Researcher: The binder covers a stretch of strands and adjoining loops on a DUF1579 domain-containing protein from Myxococcaceae.

The target sequence: MRTFVVGASVLLSLSGCATTGTQRPVEAHAAPAKVVELAGALKPFAFLLGTWDAAGGGTPGASAGTFTFQPDVQGQVLVRRNESSTPAGIHEDLMVLYLATPDAVRASYFDNEGHVLQYAAHAEASPASAEFVTDEGRGGPRFRLSYRLNADGTLNVKFEIAPPGAEFRTYLEGTARRR

The starting 71-residue minibinder: DDDEEEKRELIEFFRHLIKFFGPRLTDDFKDYMYDQLEKLENKDDPTRDDFEKLFDIFMDYLKERGFRLPF

Co-folded model of the target and the binder:
Amino acid sequence: MRTFVVGASVLLSLSGCATTGTQRPVEAHAAPAKVVELAGALKPFAFLLGTWDAAGGGTPGASAGTFTFQPDVQGQVLVRRNESSTPAGIHEDLMVLYLATPDAVRASYFDNEGHVLQYAAHAEASPASAEFVTDEGRGGPRFRLSYRLNADGTLNVKFEIAPPGAEFRTYLEGTARRR
Amino acid sequence: DDDEEEKRELIEFFRHLIKFFGPRLTDDFKDYMYDQLEKLENKDDPTRDDFEKLFDIFMDYLKERGFRLPF
Repeated sequence: MRTFVVGASVLLSLSGCATTGTQRPVEAHAAPAKVVELAGALKPFAFLLGTWDAAGGGTPGASAGTFTFQPDVQGQVLVRRNESSTPAGIHEDLMVLYLATPDAVRASYFDNEGHVLQYAAHAEASPASAEFVTDEGRGGPRFRLSYRLNADGTLNVKFEIAPPGAEFRTYLEGTARRR
Repeated sequence: DDDEEEKRELIEFFRHLIKFFGPRLTDDFKDYMYDQLEKLENKDDPTRDDFEKLFDIFMDYLKERGFRLPF
């Protein structure tokens, strides 16, 4: 089974949370929020909701990545937060899925390196799958991120890169498990 | 022309790709990639196959090192 981490970064709590006198943000929480139903064309993305742990990288001591999908703005957006360890440190990203029109989902991606990606997004409810493709741009790489729910409840995740005028080639493919 | 436009697009693709993955690349590998790209920029008649081979090298580097992408 291939090990895969979808642009994930794990924030080890060593920055502002490294002081011994500082409590972690796992203190008492407000009452659990109501279950929020996704609006319109976001509904087929519902299979992604929750917290997922990506399989390890195969290197001894490497941490697995973690990502979450949560509804926000009362179901009008779906937010992915992603964390993983890289050789350069902790990677963090945020991706917001939204309704560009009642029938068209787009996503905006932001990370701690200052990257910004704009995706067209599509999902199917049966079998459950989702695909995010960057806009065709001049001279830059195109990326395709794909999710597919497996029969055993794990999530297949694939990330692909395409040069201009060429087909997508798989860079990473692996599985994530729901926490 | 079309060939020169394609060459320029492929050069920009690699510049973007190297920069995008920059924190994940060693200095030696970045130097290698930029050197190879400069050779292709200066080559009289670079082919699509020339660029495809460079892309193969980049993809093999990423796969061999087992990096997880931040996406």

How are the mutants judged?

Modeller: Structures and substitution effects alike come from computer predictions, not measurements. Each mutant is compared with the parent sequence, the best design so far.

Researcher: What about H16→Y with F20→L, in helix 1? H16 rests on target G140 and P141, and F20 on target H115 and F143.

Modeller: Predicted binding is weaker. Y16 touches target P141 and F143 and L20 keeps its neighbours, but binder positions 13 and 20 lose backbone hydrogen bonds. Either substitution could be responsible.

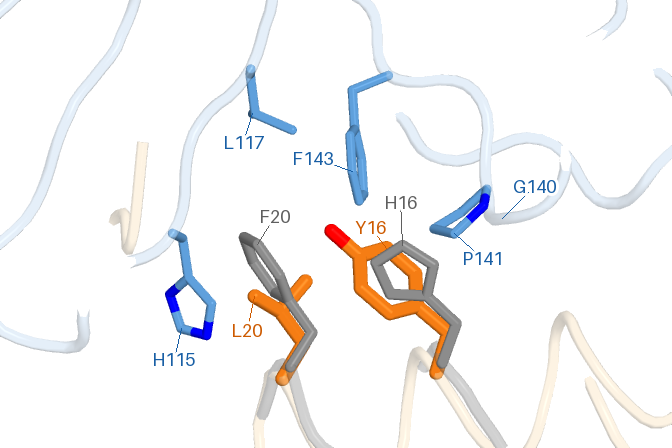
H16→Y and F20→L near target H115, P141 and F143, with old side chains gray, new ones orange and target residues blue. Only one of the repeated predictions is pictured each time, with dashes for its possible hydrogen bonds; the text goes by what most predictions agree on, which may be fewer bonds.

Researcher: And F20→L alone, against target H115 and F143?

Modeller: That also weakens predicted binding. L20 keeps both contacts and the backbone bond to target H115, so an aromatic ring probably covers this patch better than a smaller, branched chain.

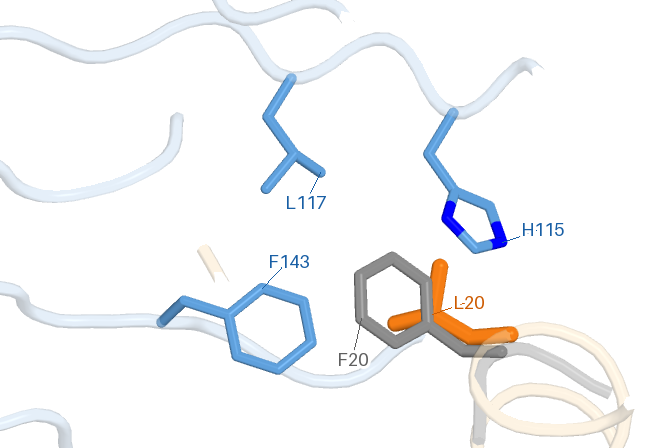
F20→L beside target H115, L117 and F143.

Researcher: The binder's terminal F71 touches target F159, and its backbone bonds to target R80. What does F71→L do?

Modeller: Predicted binding barely changes, so the parent sequence stays. L71 loses that hydrogen bond but lies against target Y109 and F159, suggesting another hydrophobic residue can serve.

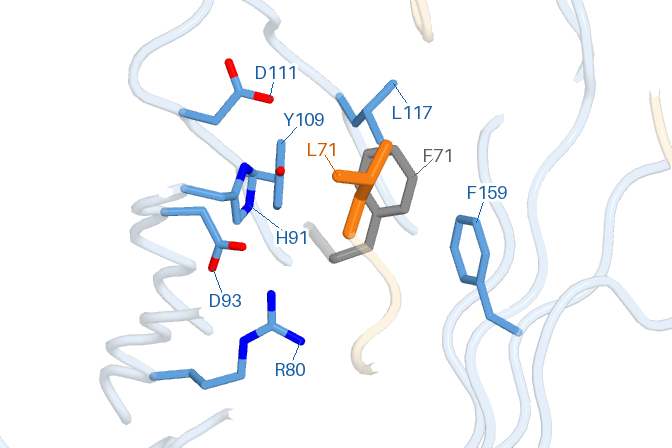
F71→L among target R80, Y109 and F159.

Researcher: E9, in helix 1, grazes target G139 and P164. How does E9→Q fare?

Modeller: The prediction is much the same. Q9 only brushes target P164, so the charge probably matters little at this edge.

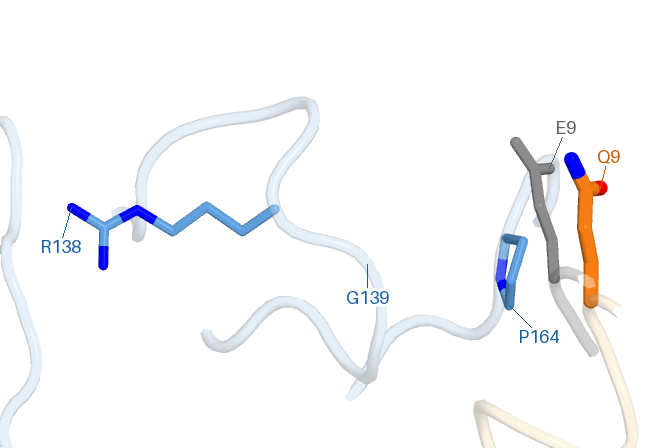
E9→Q near target R138, G139 and P164.

Researcher: R68, in the binder's tail, hydrogen-bonds to the backbone of target S63. What follows from R68→K?

Modeller: Predicted binding holds level. The binder shifts and K68 meets target G56 and G57; new packing from helix 1 may offset lost hydrogen bonds.

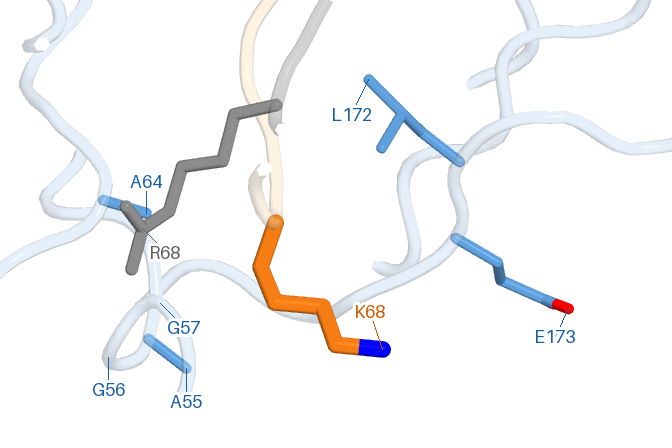
R68→K near target G56 and G57, with the old binder laid onto the new pose.

Researcher: Consider R24→N with R48→E. R24 in helix 1 skims target H91 and E113, while R48 in helix 3 skims target P164.

Modeller: Together they weaken predicted binding. N24 hydrogen-bonds to target E113, but E48 finds no lasting partner and binder F71 loses its bond to target R80. Their effects cannot be separated.

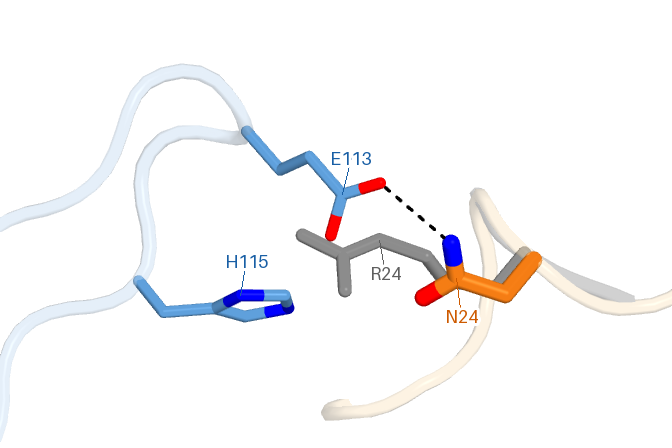
R24→N near target E113 and H115, with the old binder laid onto the new pose.

Researcher: What about D56→L with F71→H? D56 in helix 3 forms a salt bridge with target R169, and F71 contacts target R80 and F159.

Modeller: This mutant is predicted to bind more weakly. The binder shifts, L56 merely leans on target R169, and H71 makes only glancing contacts. Losing the charge pair, the hydrophobic tail contact or both could explain it.

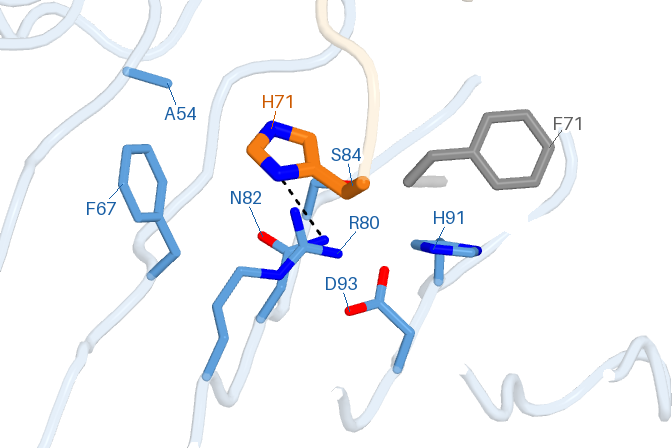
F71→H among target R80, N82 and H91.

Researcher: And D56→Q, at that same bridge to target R169?

Modeller: Predicted binding is essentially unchanged. Q56 hydrogen-bonds to the arginine, so a neutral polar partner seems sufficient.

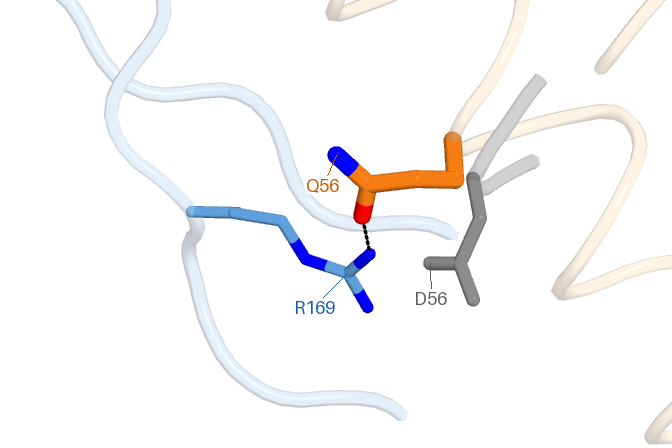
D56→Q beside target R169.

Researcher: What happens with F20→Y plus F67→S? F20 sits on target H115 and F143, and the backbone of tail residue F67 bonds to target Y171.

Modeller: There is little difference in predicted binding. Y20 preserves its contacts, consistent with a preference for a ring, while S67 has no steady partner. Opposing effects could be cancelling.

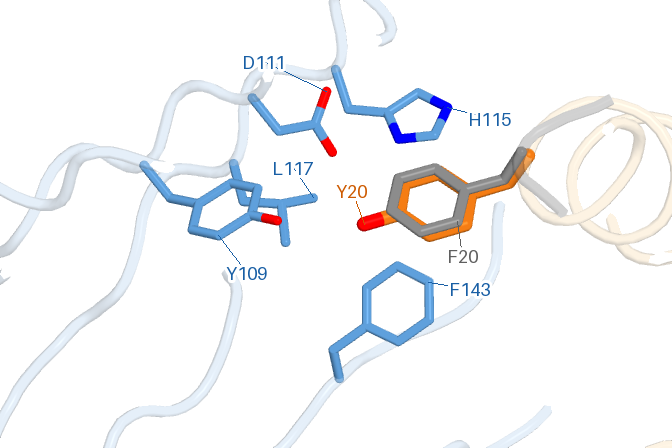
F20→Y beside target H115, L117 and F143.

Researcher: How about P23→K with R68→P? P23 in helix 1 hardly reaches target E113, and R68 bonds to target S63.

Modeller: Predicted binding is stronger, and this mutant becomes the parent sequence. K23 lies against target E113, and P68 against target S84 and T86. Lysine may complement the acidic residue and proline may stiffen the tail, but neither can be credited alone.

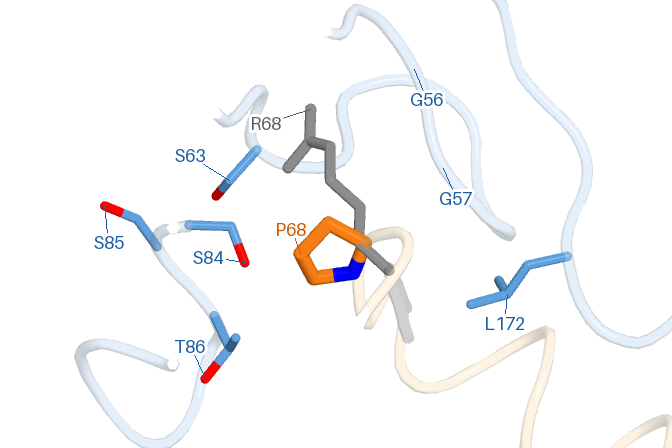
R68→P near target S63, S84 and T86.

Researcher: F21, in helix 1, now nestles against target F143, I161 and Y171. What does F21→Y do?

Modeller: It gives weaker predicted binding. Y21 only grazes those residues, probably because its hydroxyl fits poorly in this hydrophobic patch.

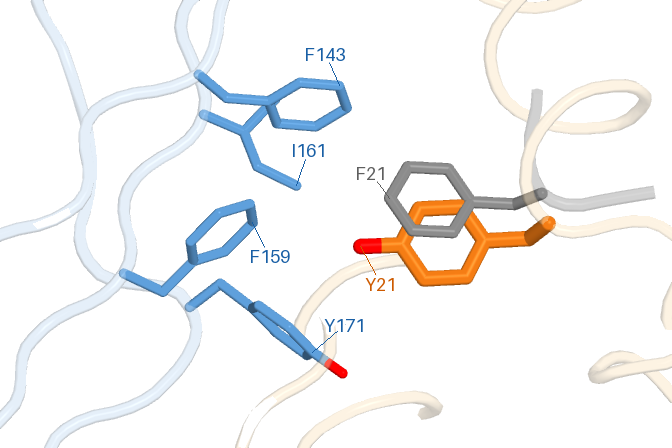
F21→Y among target F143, F159, I161 and Y171.

Researcher: Does D56→E, lengthening the acid paired with target R169, matter?

Modeller: Not appreciably for predicted binding. E56 keeps the salt bridge, the flexible arginine presumably accommodating either length.

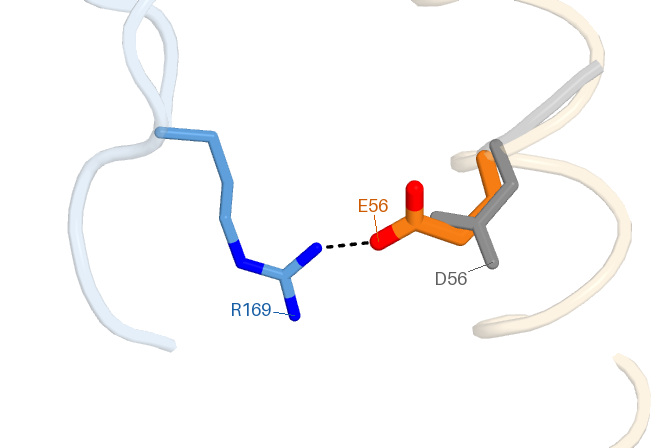
D56→E beside target R169.

Researcher: E52, in helix 3, has only faint contact with target R169 in this parent sequence. What about E52→M?

Modeller: Predicted binding strengthens, and M52 joins the parent sequence. It settles on target P163, while binder E9 and L10 reach target P164 and binder R48 bonds to the backbone of target G165. A nonpolar chain likely suits this proline-rich loop better than an acid.

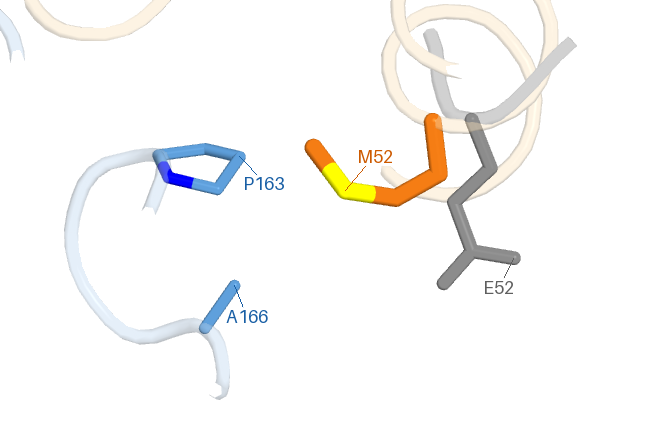
E52→M near target P163 and A166.

Researcher: Nearby, binder F55 spans target I161, P163 and R169. How does F55→L fare?

Modeller: Predicted binding is far weaker. L55 retains only target P163, and binder R48 and K63 lose hydrogen bonds to the target backbone. Leucine seems too small to bridge this surface.

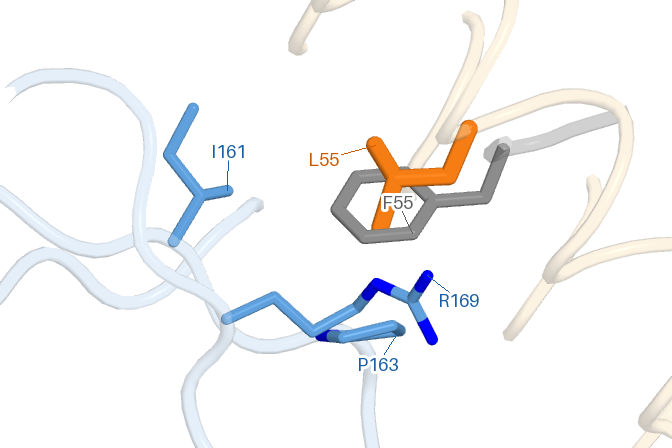
F55→L among target I161, P163 and R169.

Researcher: And H16→Q? H16 touches target G140 and P141, hydrogen-bonding to the glycine's backbone.

Modeller: Predicted binding stays about level, so H16 remains. Q16 still touches target G140 and bonds to the backbone of target R138, perhaps an even trade.

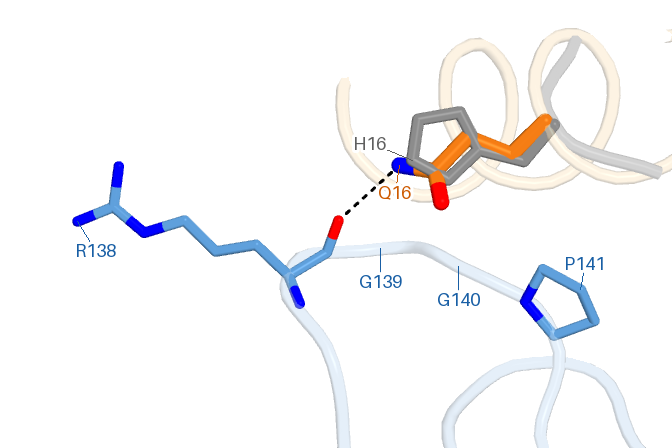
H16→Q beside target R138, G139, G140 and P141.

Researcher: Which design is best overall?

Modeller: The one carrying P23→K, E52→M and R68→P, whose predicted binding is far stronger than the starting design's, with a confidently modelled interface.

Its sequence: DDDEEEKRELIEFFRHLIKFFGKRLTDDFKDYMYDQLEKLENKDDPTRDDFMKLFDIFMDYLKERGFPLPF

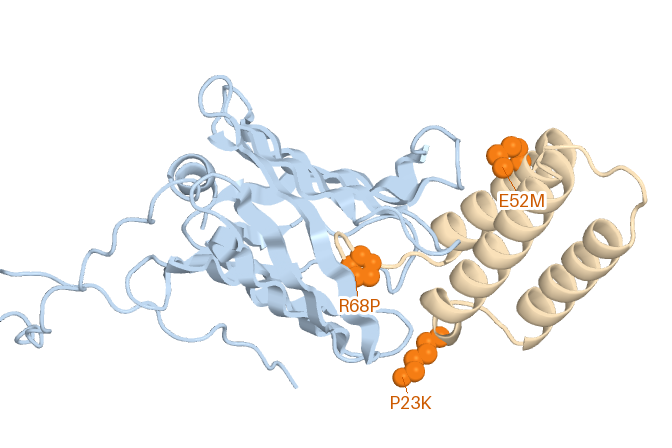
The final complex, with the target pale blue, the binder pale orange and side chains that differ from the start as orange spheres.

Researcher: What does this target want from a binder?

Modeller: The predictions favor an aromatic core: phenylalanine at binder positions 55 and 21 around target I161, and a ring at position 20 against target H115 and F143. Binder F13, M59 and L62 add modelled packing, though no mutant tests them.

Around that core, they favor methionine at binder position 52 against target P163, an acid or glutamine at 56 facing target R169, and binder K23 together with P68. Binder positions 9 and 16 tolerate glutamine, and 71 tolerates leucine.

They disfavor a hydroxyl on the binder's F21 ring, the pairs R24→N with R48→E and D56→L with F71→H, and shrinking binder F20 or, above all, F55 to leucine.